Nanobody substitutions against the bacterial UPF0235 protein HRbin37_00470

The nanobody covered a surface of the bacterial UPF0235 protein HRbin37_00470 made mostly of β-strands, where a tyrosine, isoleucines and leucines formed a hydrophobic patch among several lysines. All structures and all changes in binding were computed predictions, and none was checked by experiment.

Target sequence: MPDPAEYFITKVIVQPKSTRDEIAGYENETLRVRVTSPPQQGKANERLREVIAREFKIPKSQVKILKGEKTRIKKILIQGITEDLFKSYIAKIAK

Starting nanobody (VHH) sequence: QVKLQESGGGLVQPGGSLRLSCASSVPISDFLVMGWYRQAPGKQRELVAGIIENGETLYADSVKGRFTISRDDAKNTVFLQMNSLTTEDTAVYYCNARTWEGDRSYQYWGQGTQVTVSS

Modelled complex:
């Protein structure tokens, strides 16, 4: 049933000033991401894109912030993955 | 009701150009992403181009450098300028828009416009 779209959109909650950069979980249709950078929106946004890109093995340019640039709750677009691939990665990380 | 209406398709010779338009019944600033997909006979629908509210774009590799997506918020319209067309670009082109309402994402599709590249 998945659309053959070449990108995935999800909600993200960013936790700045964490001890490590990581995807911390996925629940209630929301990706939780910890970043080590300060809470200033520009720095946290760039680190968020880096963490997502690293974890999904895609270029940072393929991670775009659609809404919430100045808030901790954001909507992002991830180009180059499908919803099924995203959920597969999340299931592995949650273990 | 969100309605998307494509126009600008037609018959064109190889090397030619066409400009597709997609008019929206609601402000296009309401959408997270708008874009174009295409489907050739016997193939799956594939992404061609997308544009987000801040103007950032994404393109399929097969069309980079030849196609340009743009938006005009005042006209509630998204455009696809298609240059250097080849027979491989023959397809039905569909306008697509995505929203997020509450905890759900939604897609809206136009009816499609035929593009035929032939001598």
């Amino acid at each position: 049933m998945p659309d053959p779209a070449e990108y995935f959109i999800t909600k993200v909650i960013v936790q700045p000033k964490s001890t490590r950069d990581e995807i911390a979980g996925y629940e209630n249709e929301t990706l939780r991401v910890r970043v080590t950078s300060p809470p200033q929106q520009g720095k946290a946004n760039e680190r968020l894109r880096e963490v997502i890109a690293r974890e999904f093995k895609i270029p940072k340019s393929q991670v775009k912030i659609l809404k919430g640039e100045k808030t901790r709750i954001k909507k992002i677009l991830i180009q180059g993955i499908t919803e099924d691939l995203f959920k597969s990665y999340i299931a592995k990380i949650a273990k | 009701q969100v309605k998307l209406q494509e126009s600008g398709g037609g018959l064109v010779q190889p090397g030619g150009s066409l400009r597709l338009s997609c008019a929206s019944s609601v402000p296009i600033s309401d959408f997270l992403v708008m874009g174009w997909y295409r489907q050739a006979p016997g193939k799956q629908r594939e992404l061609v181009a997308g544009i987000i509210e801040n103007g950032e774009t994404l393109y399929a590799d097969s069309v980079k450098g030849r196609f340009t997506i743009s938006r005009d918020d005042a006209k509630n319209t998204v455009f696809l300028q298609m240059n250097s067309l080849t027979t491989e670009d023959t397809a039905v082109y569909y306008c697509n828009a995505r929203t997020w309402e509450g905890d759900r994402s939604y897609q809206y599709w136009g009816q499609g416009t035929q593009v035929t590249v032939s001598s």

Residues were numbered sequentially along each chain, without an antibody numbering scheme. In the starting model, the binder's L32, V33 and I52 gathered around target L66, while its L47, L58 and R98 met target Y7. Binder W100 lay against target I9, T10 and K75. The binder's E53, E56 and D103 formed salt bridges with target K67, K64 and K11, respectively. Each round compared one substitution with the parent sequence, meaning the best design up to that point.

Round 1 made D103E in CDR3: no predicted change in binding. Aspartate and glutamate both formed a salt bridge with target K11, suggesting that the flexible lysine could accommodate either length of acid. The parent sequence kept D103.

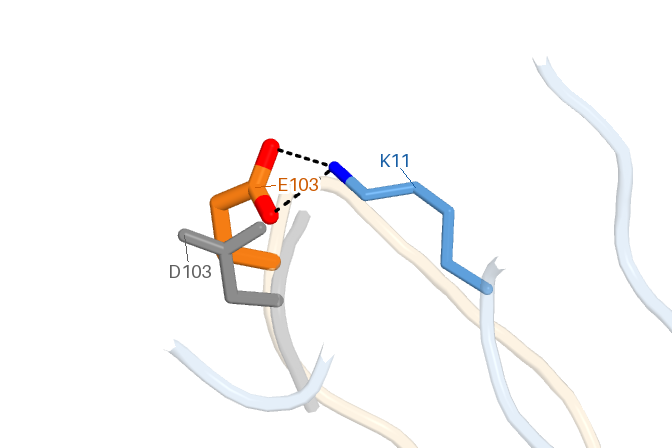
D103E beside target K11, with the old side chain in gray, the new one in orange and the target residue in blue. In every panel, a dashed line is a polar contact in that particular model; the description keeps to bonds found in a majority of the models.

Round 2 evaluated R98K in CDR3, and the computed verdict was neutral. Arginine had hydrogen-bonded to target Y7 and rested against both Y7 and I9. Lysine preserved the interactions with Y7 but lost I9, and binder V33 came away from target L66. Those losses apparently cost little, but the substitution was not adopted.

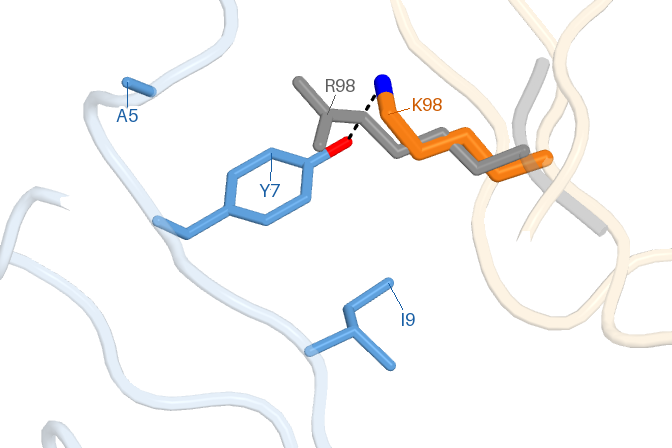
R98K with target A5, Y7 and I9.

In round 3 the change was N96L in CDR3, and the binder's predicted hold on the target was looser. Asparagine had only grazed target Y7, yet with leucine the binder could not be placed reliably. So faint a contact did not explain the loss, although the polar side chain may have supported the base of the loop. N96 stayed.

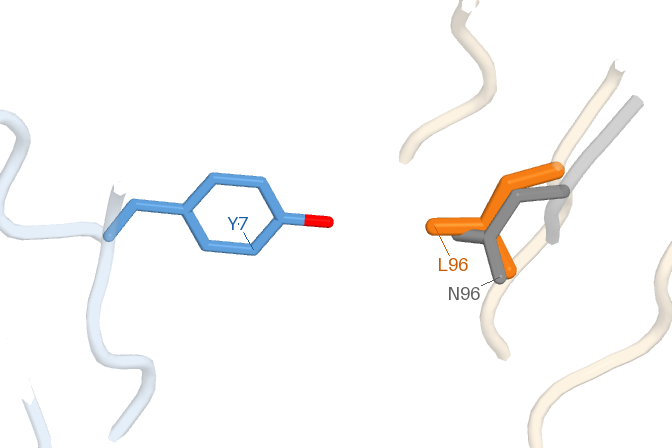
N96L with target Y7.

R98N, in round 4, was predicted to leave the binder attached about as tightly. The much shorter asparagine still hydrogen-bonded to target Y7 and touched I9. Binder Y37 gained a hydrogen bond to target Y7 and contact with P4, binder R45 reached target M1, and binder L58 lost contact with Y7. A positive charge at position 98 thus seemed dispensable, though the new framework contacts may have compensated. The parent sequence retained arginine.

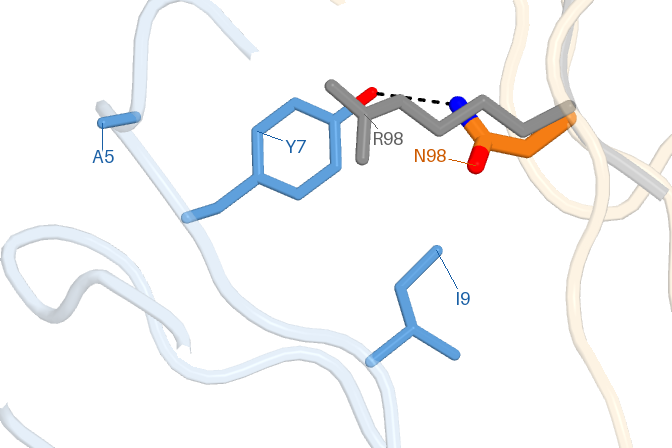
R98N with target A5, Y7 and I9.

Round 5 made E56N in CDR2: a worse binder, by prediction. Glutamate had formed a salt bridge with target K64, whereas the neutral asparagine gave no dependable model of the complex. Losing the negative charge opposite that lysine was a plausible cause, and the substitution was dropped.

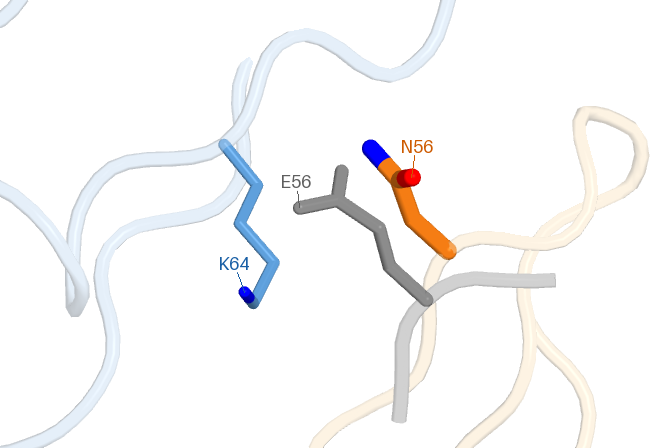
E56N with target K64.

Round 6 assessed S29A in CDR1, with a neutral predicted result. Serine and alanine each only brushed target K67, so the hydroxyl appeared to contribute little at this edge of the interface. S29 remained.

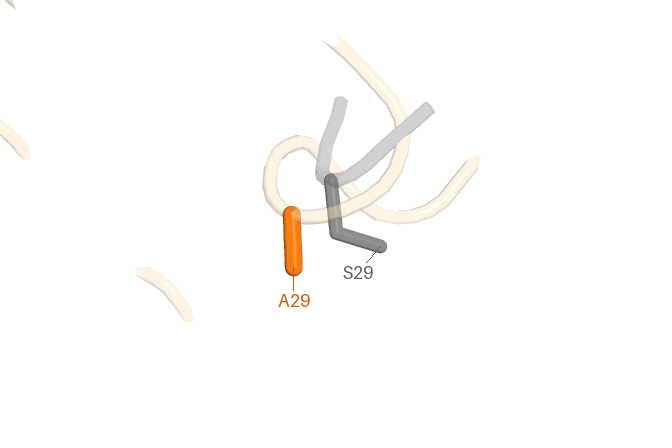
S29A, with no target residue near enough to be drawn.

The change in round 7 was E56W, and the modelled hold became far looser. The salt bridge to target K64 was no longer possible, and no trustworthy binding arrangement emerged. Like asparagine, tryptophan removed the charge, and its bulky ring may have accounted for the larger penalty. It was discarded.

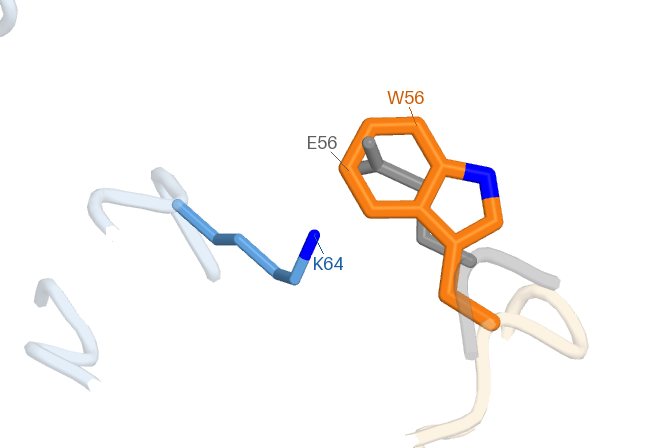
E56W with target K64.

In round 8, V33I in CDR1 was expected to leave binding about as tight as before. Valine had leaned on target L66, while the larger isoleucine met Y7 instead, and binder R98 lost its contact with target I9. The extra carbon seemed to redistribute hydrophobic packing without improving it, so valine stayed.

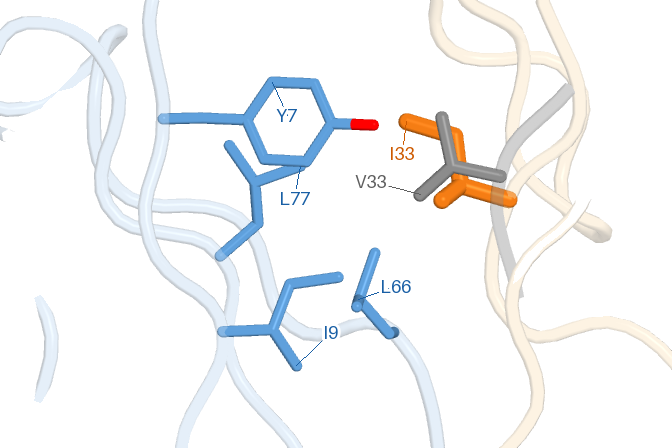
V33I among target Y7, I9, L66 and L77.

Round 9 made R98L: a far worse binder in the prediction. Arginine's contacts with target Y7 and I9 gave way to a complex that could not be modelled with confidence. Arginine, lysine and asparagine had all hydrogen-bonded to Y7, which a leucine side chain cannot do. The series suggested that this position needed a polar group despite its hydrophobic neighbours. R98 was retained.

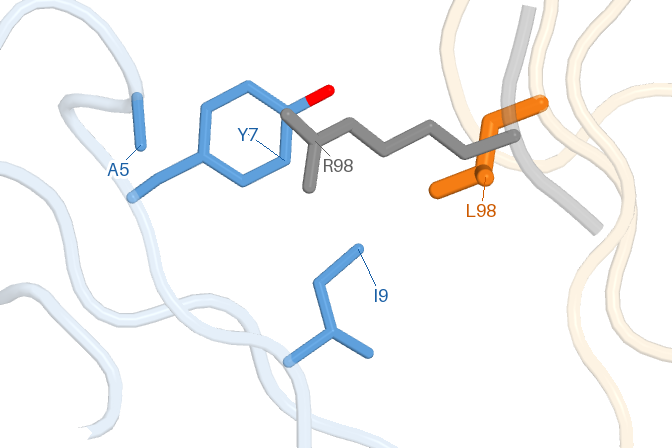
R98L with target A5, Y7 and I9.

Round 10 evaluated F31I in CDR1, and the computed verdict was a gain. Neither phenylalanine nor isoleucine made lasting contact with the target, so direct interactions did not explain it. The smaller, branched side chain may have helped CDR1 present the neighbouring L32 and V33. F31I entered the parent sequence.

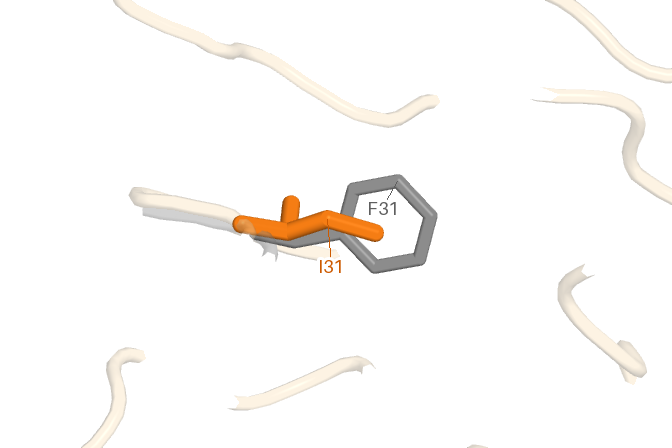
F31I, with no target residue near enough to be drawn.

In round 11 the change was S29K, and the predicted hold was neither tighter nor looser. Lysine, like serine, made only a glancing contact with target K67. The two positive charges probably had room to avoid each other, consistent with the earlier tolerance of alanine at this peripheral site. The substitution was not kept.

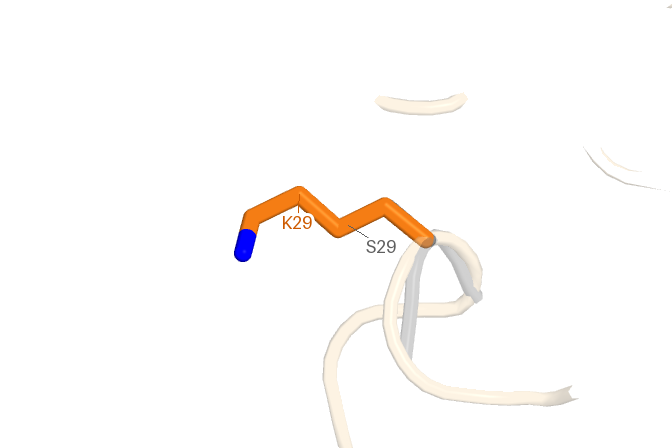
S29K, with no target residue within drawing range.

W100Y in CDR3, tried in round 12, was predicted to leave the binder attached far less tightly. In the parent sequence, tryptophan spanned target I9, T10, K11, E29 and K75, but the tyrosine variant had no reliable placement. A single ring probably could not replace the broad indole, which can cover both hydrophobic side chains and the carbon stems of lysines. W100 stayed.

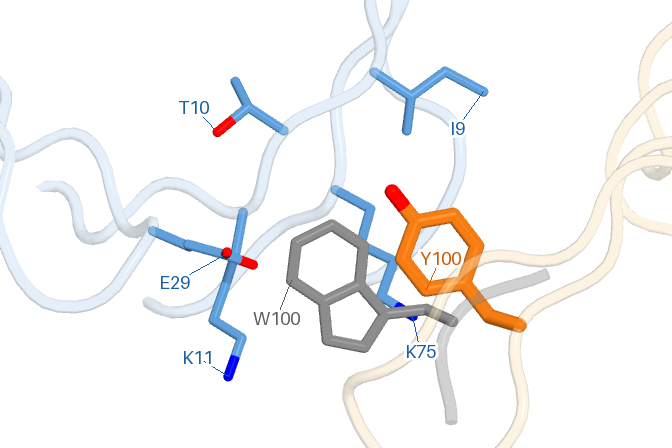
W100Y with target I9, T10, K11, E29 and K75.

Round 13 made T99G in CDR3: a far worse binder, as computed. Threonine had no persistent target contact, and glycine only skimmed target I9. Elsewhere, binder L32, V33 and R98 lost their respective contacts with target K67, L66 and I9, while binder I52 gained one with L77. Glycine may have made the backbone between R98 and W100 too mobile in this parent sequence. Threonine was retained.

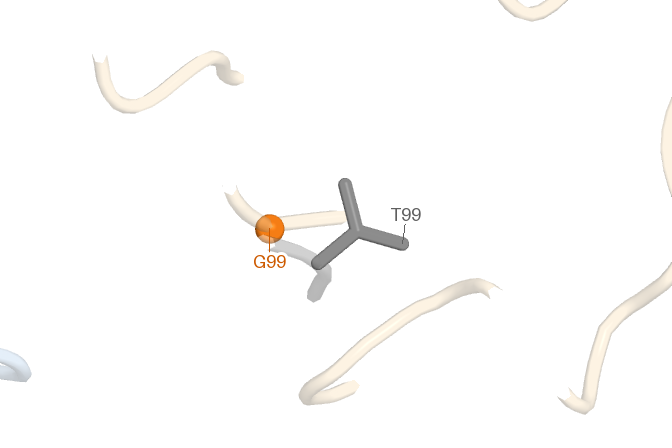
T99G, with no target residue near enough to be drawn.

Round 14 assessed I52T in CDR2, and the predicted result was a loss. Isoleucine had lain against target K64 and L66, whereas threonine reached only L66. Binder E46 also came close to the similarly charged target D3. Poorer hydrophobic coverage by the smaller, polar side chain was a likely cause, perhaps compounded by that repulsion. I52 remained.

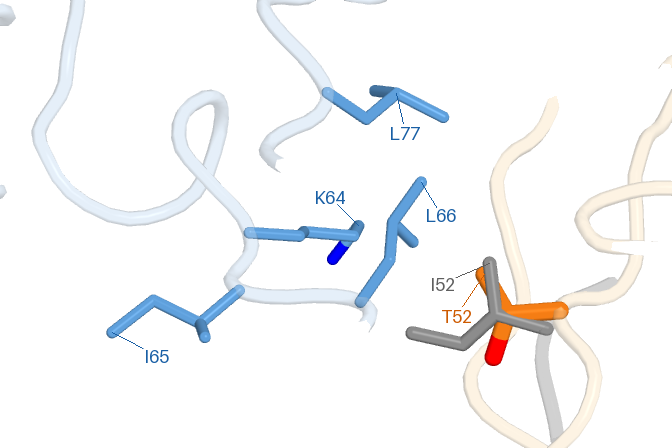
I52T with target K64, I65, L66 and L77.

The change in round 15 was S105Q in CDR3, and the modelled hold became tighter. Serine had scarcely reached target E29. Glutamine settled against target I9 and hydrogen-bonded to its backbone. Its extra length apparently brought an amide within reach of the strand's main chain, adding an anchor beside those of binder R98 and W100. S105Q joined F31I in the parent sequence.

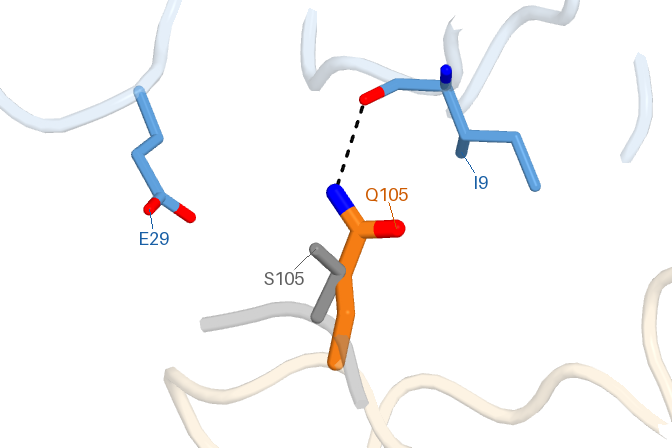
S105Q with target I9 and E29.

Round 16 repeated T99G, which this time was predicted to leave binding about as tight. Neither residue held a stable target contact, although binder R98 lost its hydrogen bond to target Y7 and binder Q105 lost its packing against I9. Only S105Q distinguished this background from that of round 13, so the glutamine's bond to the target backbone may have steadied the loop enough to tolerate glycine. The substitution was not carried forward.

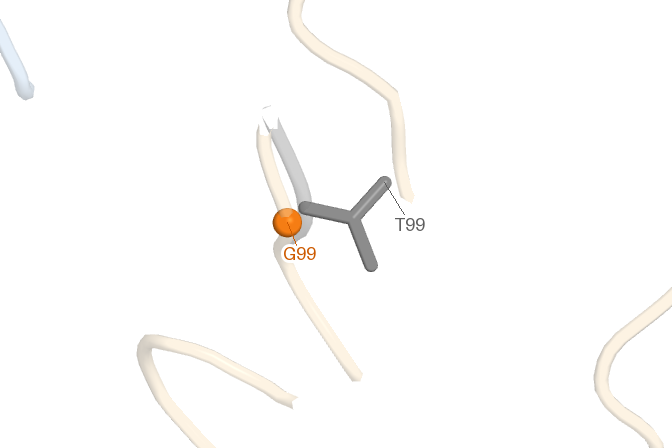
T99G, with no target residue within drawing range.

Round 17 made T57A in CDR2: no change in expected binding. Both residues had only marginal contact with target K64. The adjacent binder E56, which by then merely rested against K64, recovered its salt bridge, but this brought no evident net benefit. T57 stayed.

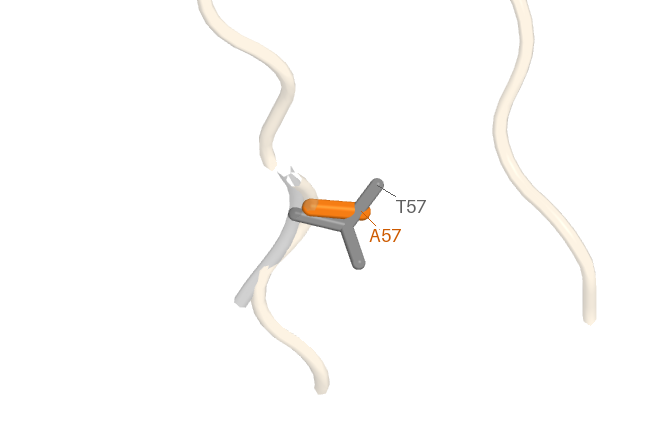
T57A, with no target residue near enough to be drawn.

Round 18 evaluated E56D, and the computed verdict was neutral. Glutamate and aspartate both sat against target K64. Set beside the earlier losses with asparagine and tryptophan, this suggested that negative charge mattered more than length, even without a steady salt bridge. The parent sequence kept E56.

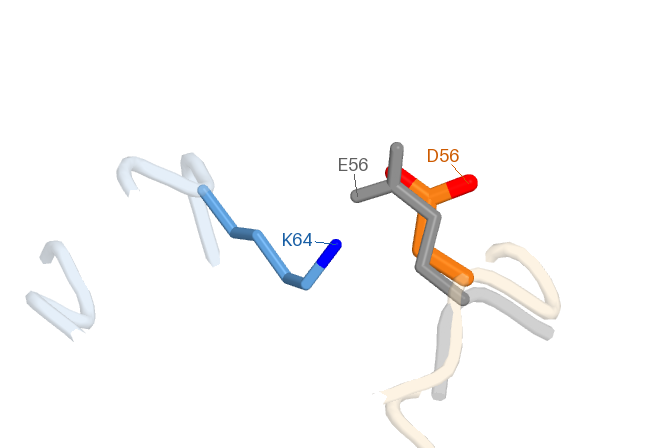
E56D with target K64.

The best design overall carried F31I and S105Q. It was predicted to bind far better than the starting nanobody, with moderate confidence in its modelled interface.

Final sequence: QVKLQESGGGLVQPGGSLRLSCASSVPISDILVMGWYRQAPGKQRELVAGIIENGETLYADSVKGRFTISRDDAKNTVFLQMNSLTTEDTAVYYCNARTWEGDRQYQYWGQGTQVTVSS

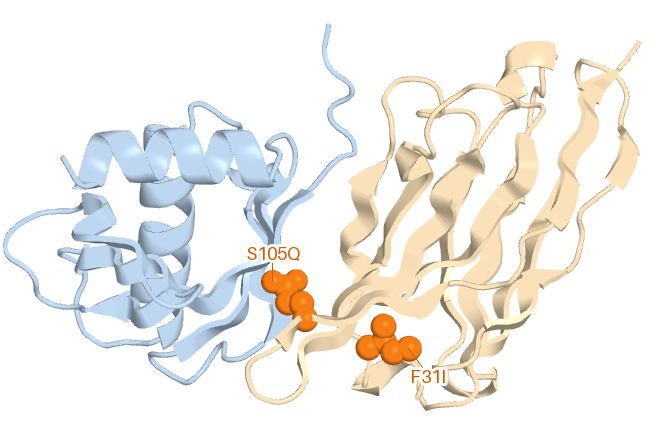
The final complex, with the target in pale blue, the binder in pale orange and the substituted I31 and Q105 side chains as orange spheres.

The predictions favored a binder whose CDR3 engaged the target strand around Y7 and I9. That meant tryptophan at binder position 100, a hydrogen-bonding side chain at 98 (arginine, lysine or asparagine), and glutamine at 105 to reach the backbone of target I9. They also favored isoleucine at 52 against target L66, an acid of either length at 56 opposite target K64, and isoleucine over phenylalanine at 31, probably for an indirect reason. The binder's hydrophobic L32, L47 and L58 and the salt bridge from its E53 to target K67 completed the interface but were never varied. Positions 29, 33, 57 and 103 tolerated the substitutions tried.

The changes to avoid, according to the predictions, were leucine at 96 or 98, a smaller ring at 100, a small polar residue at 52 and removal of the charge at 56. Glycine at 99 was tolerated only once Q105 was present, and it offered no predicted gain even then.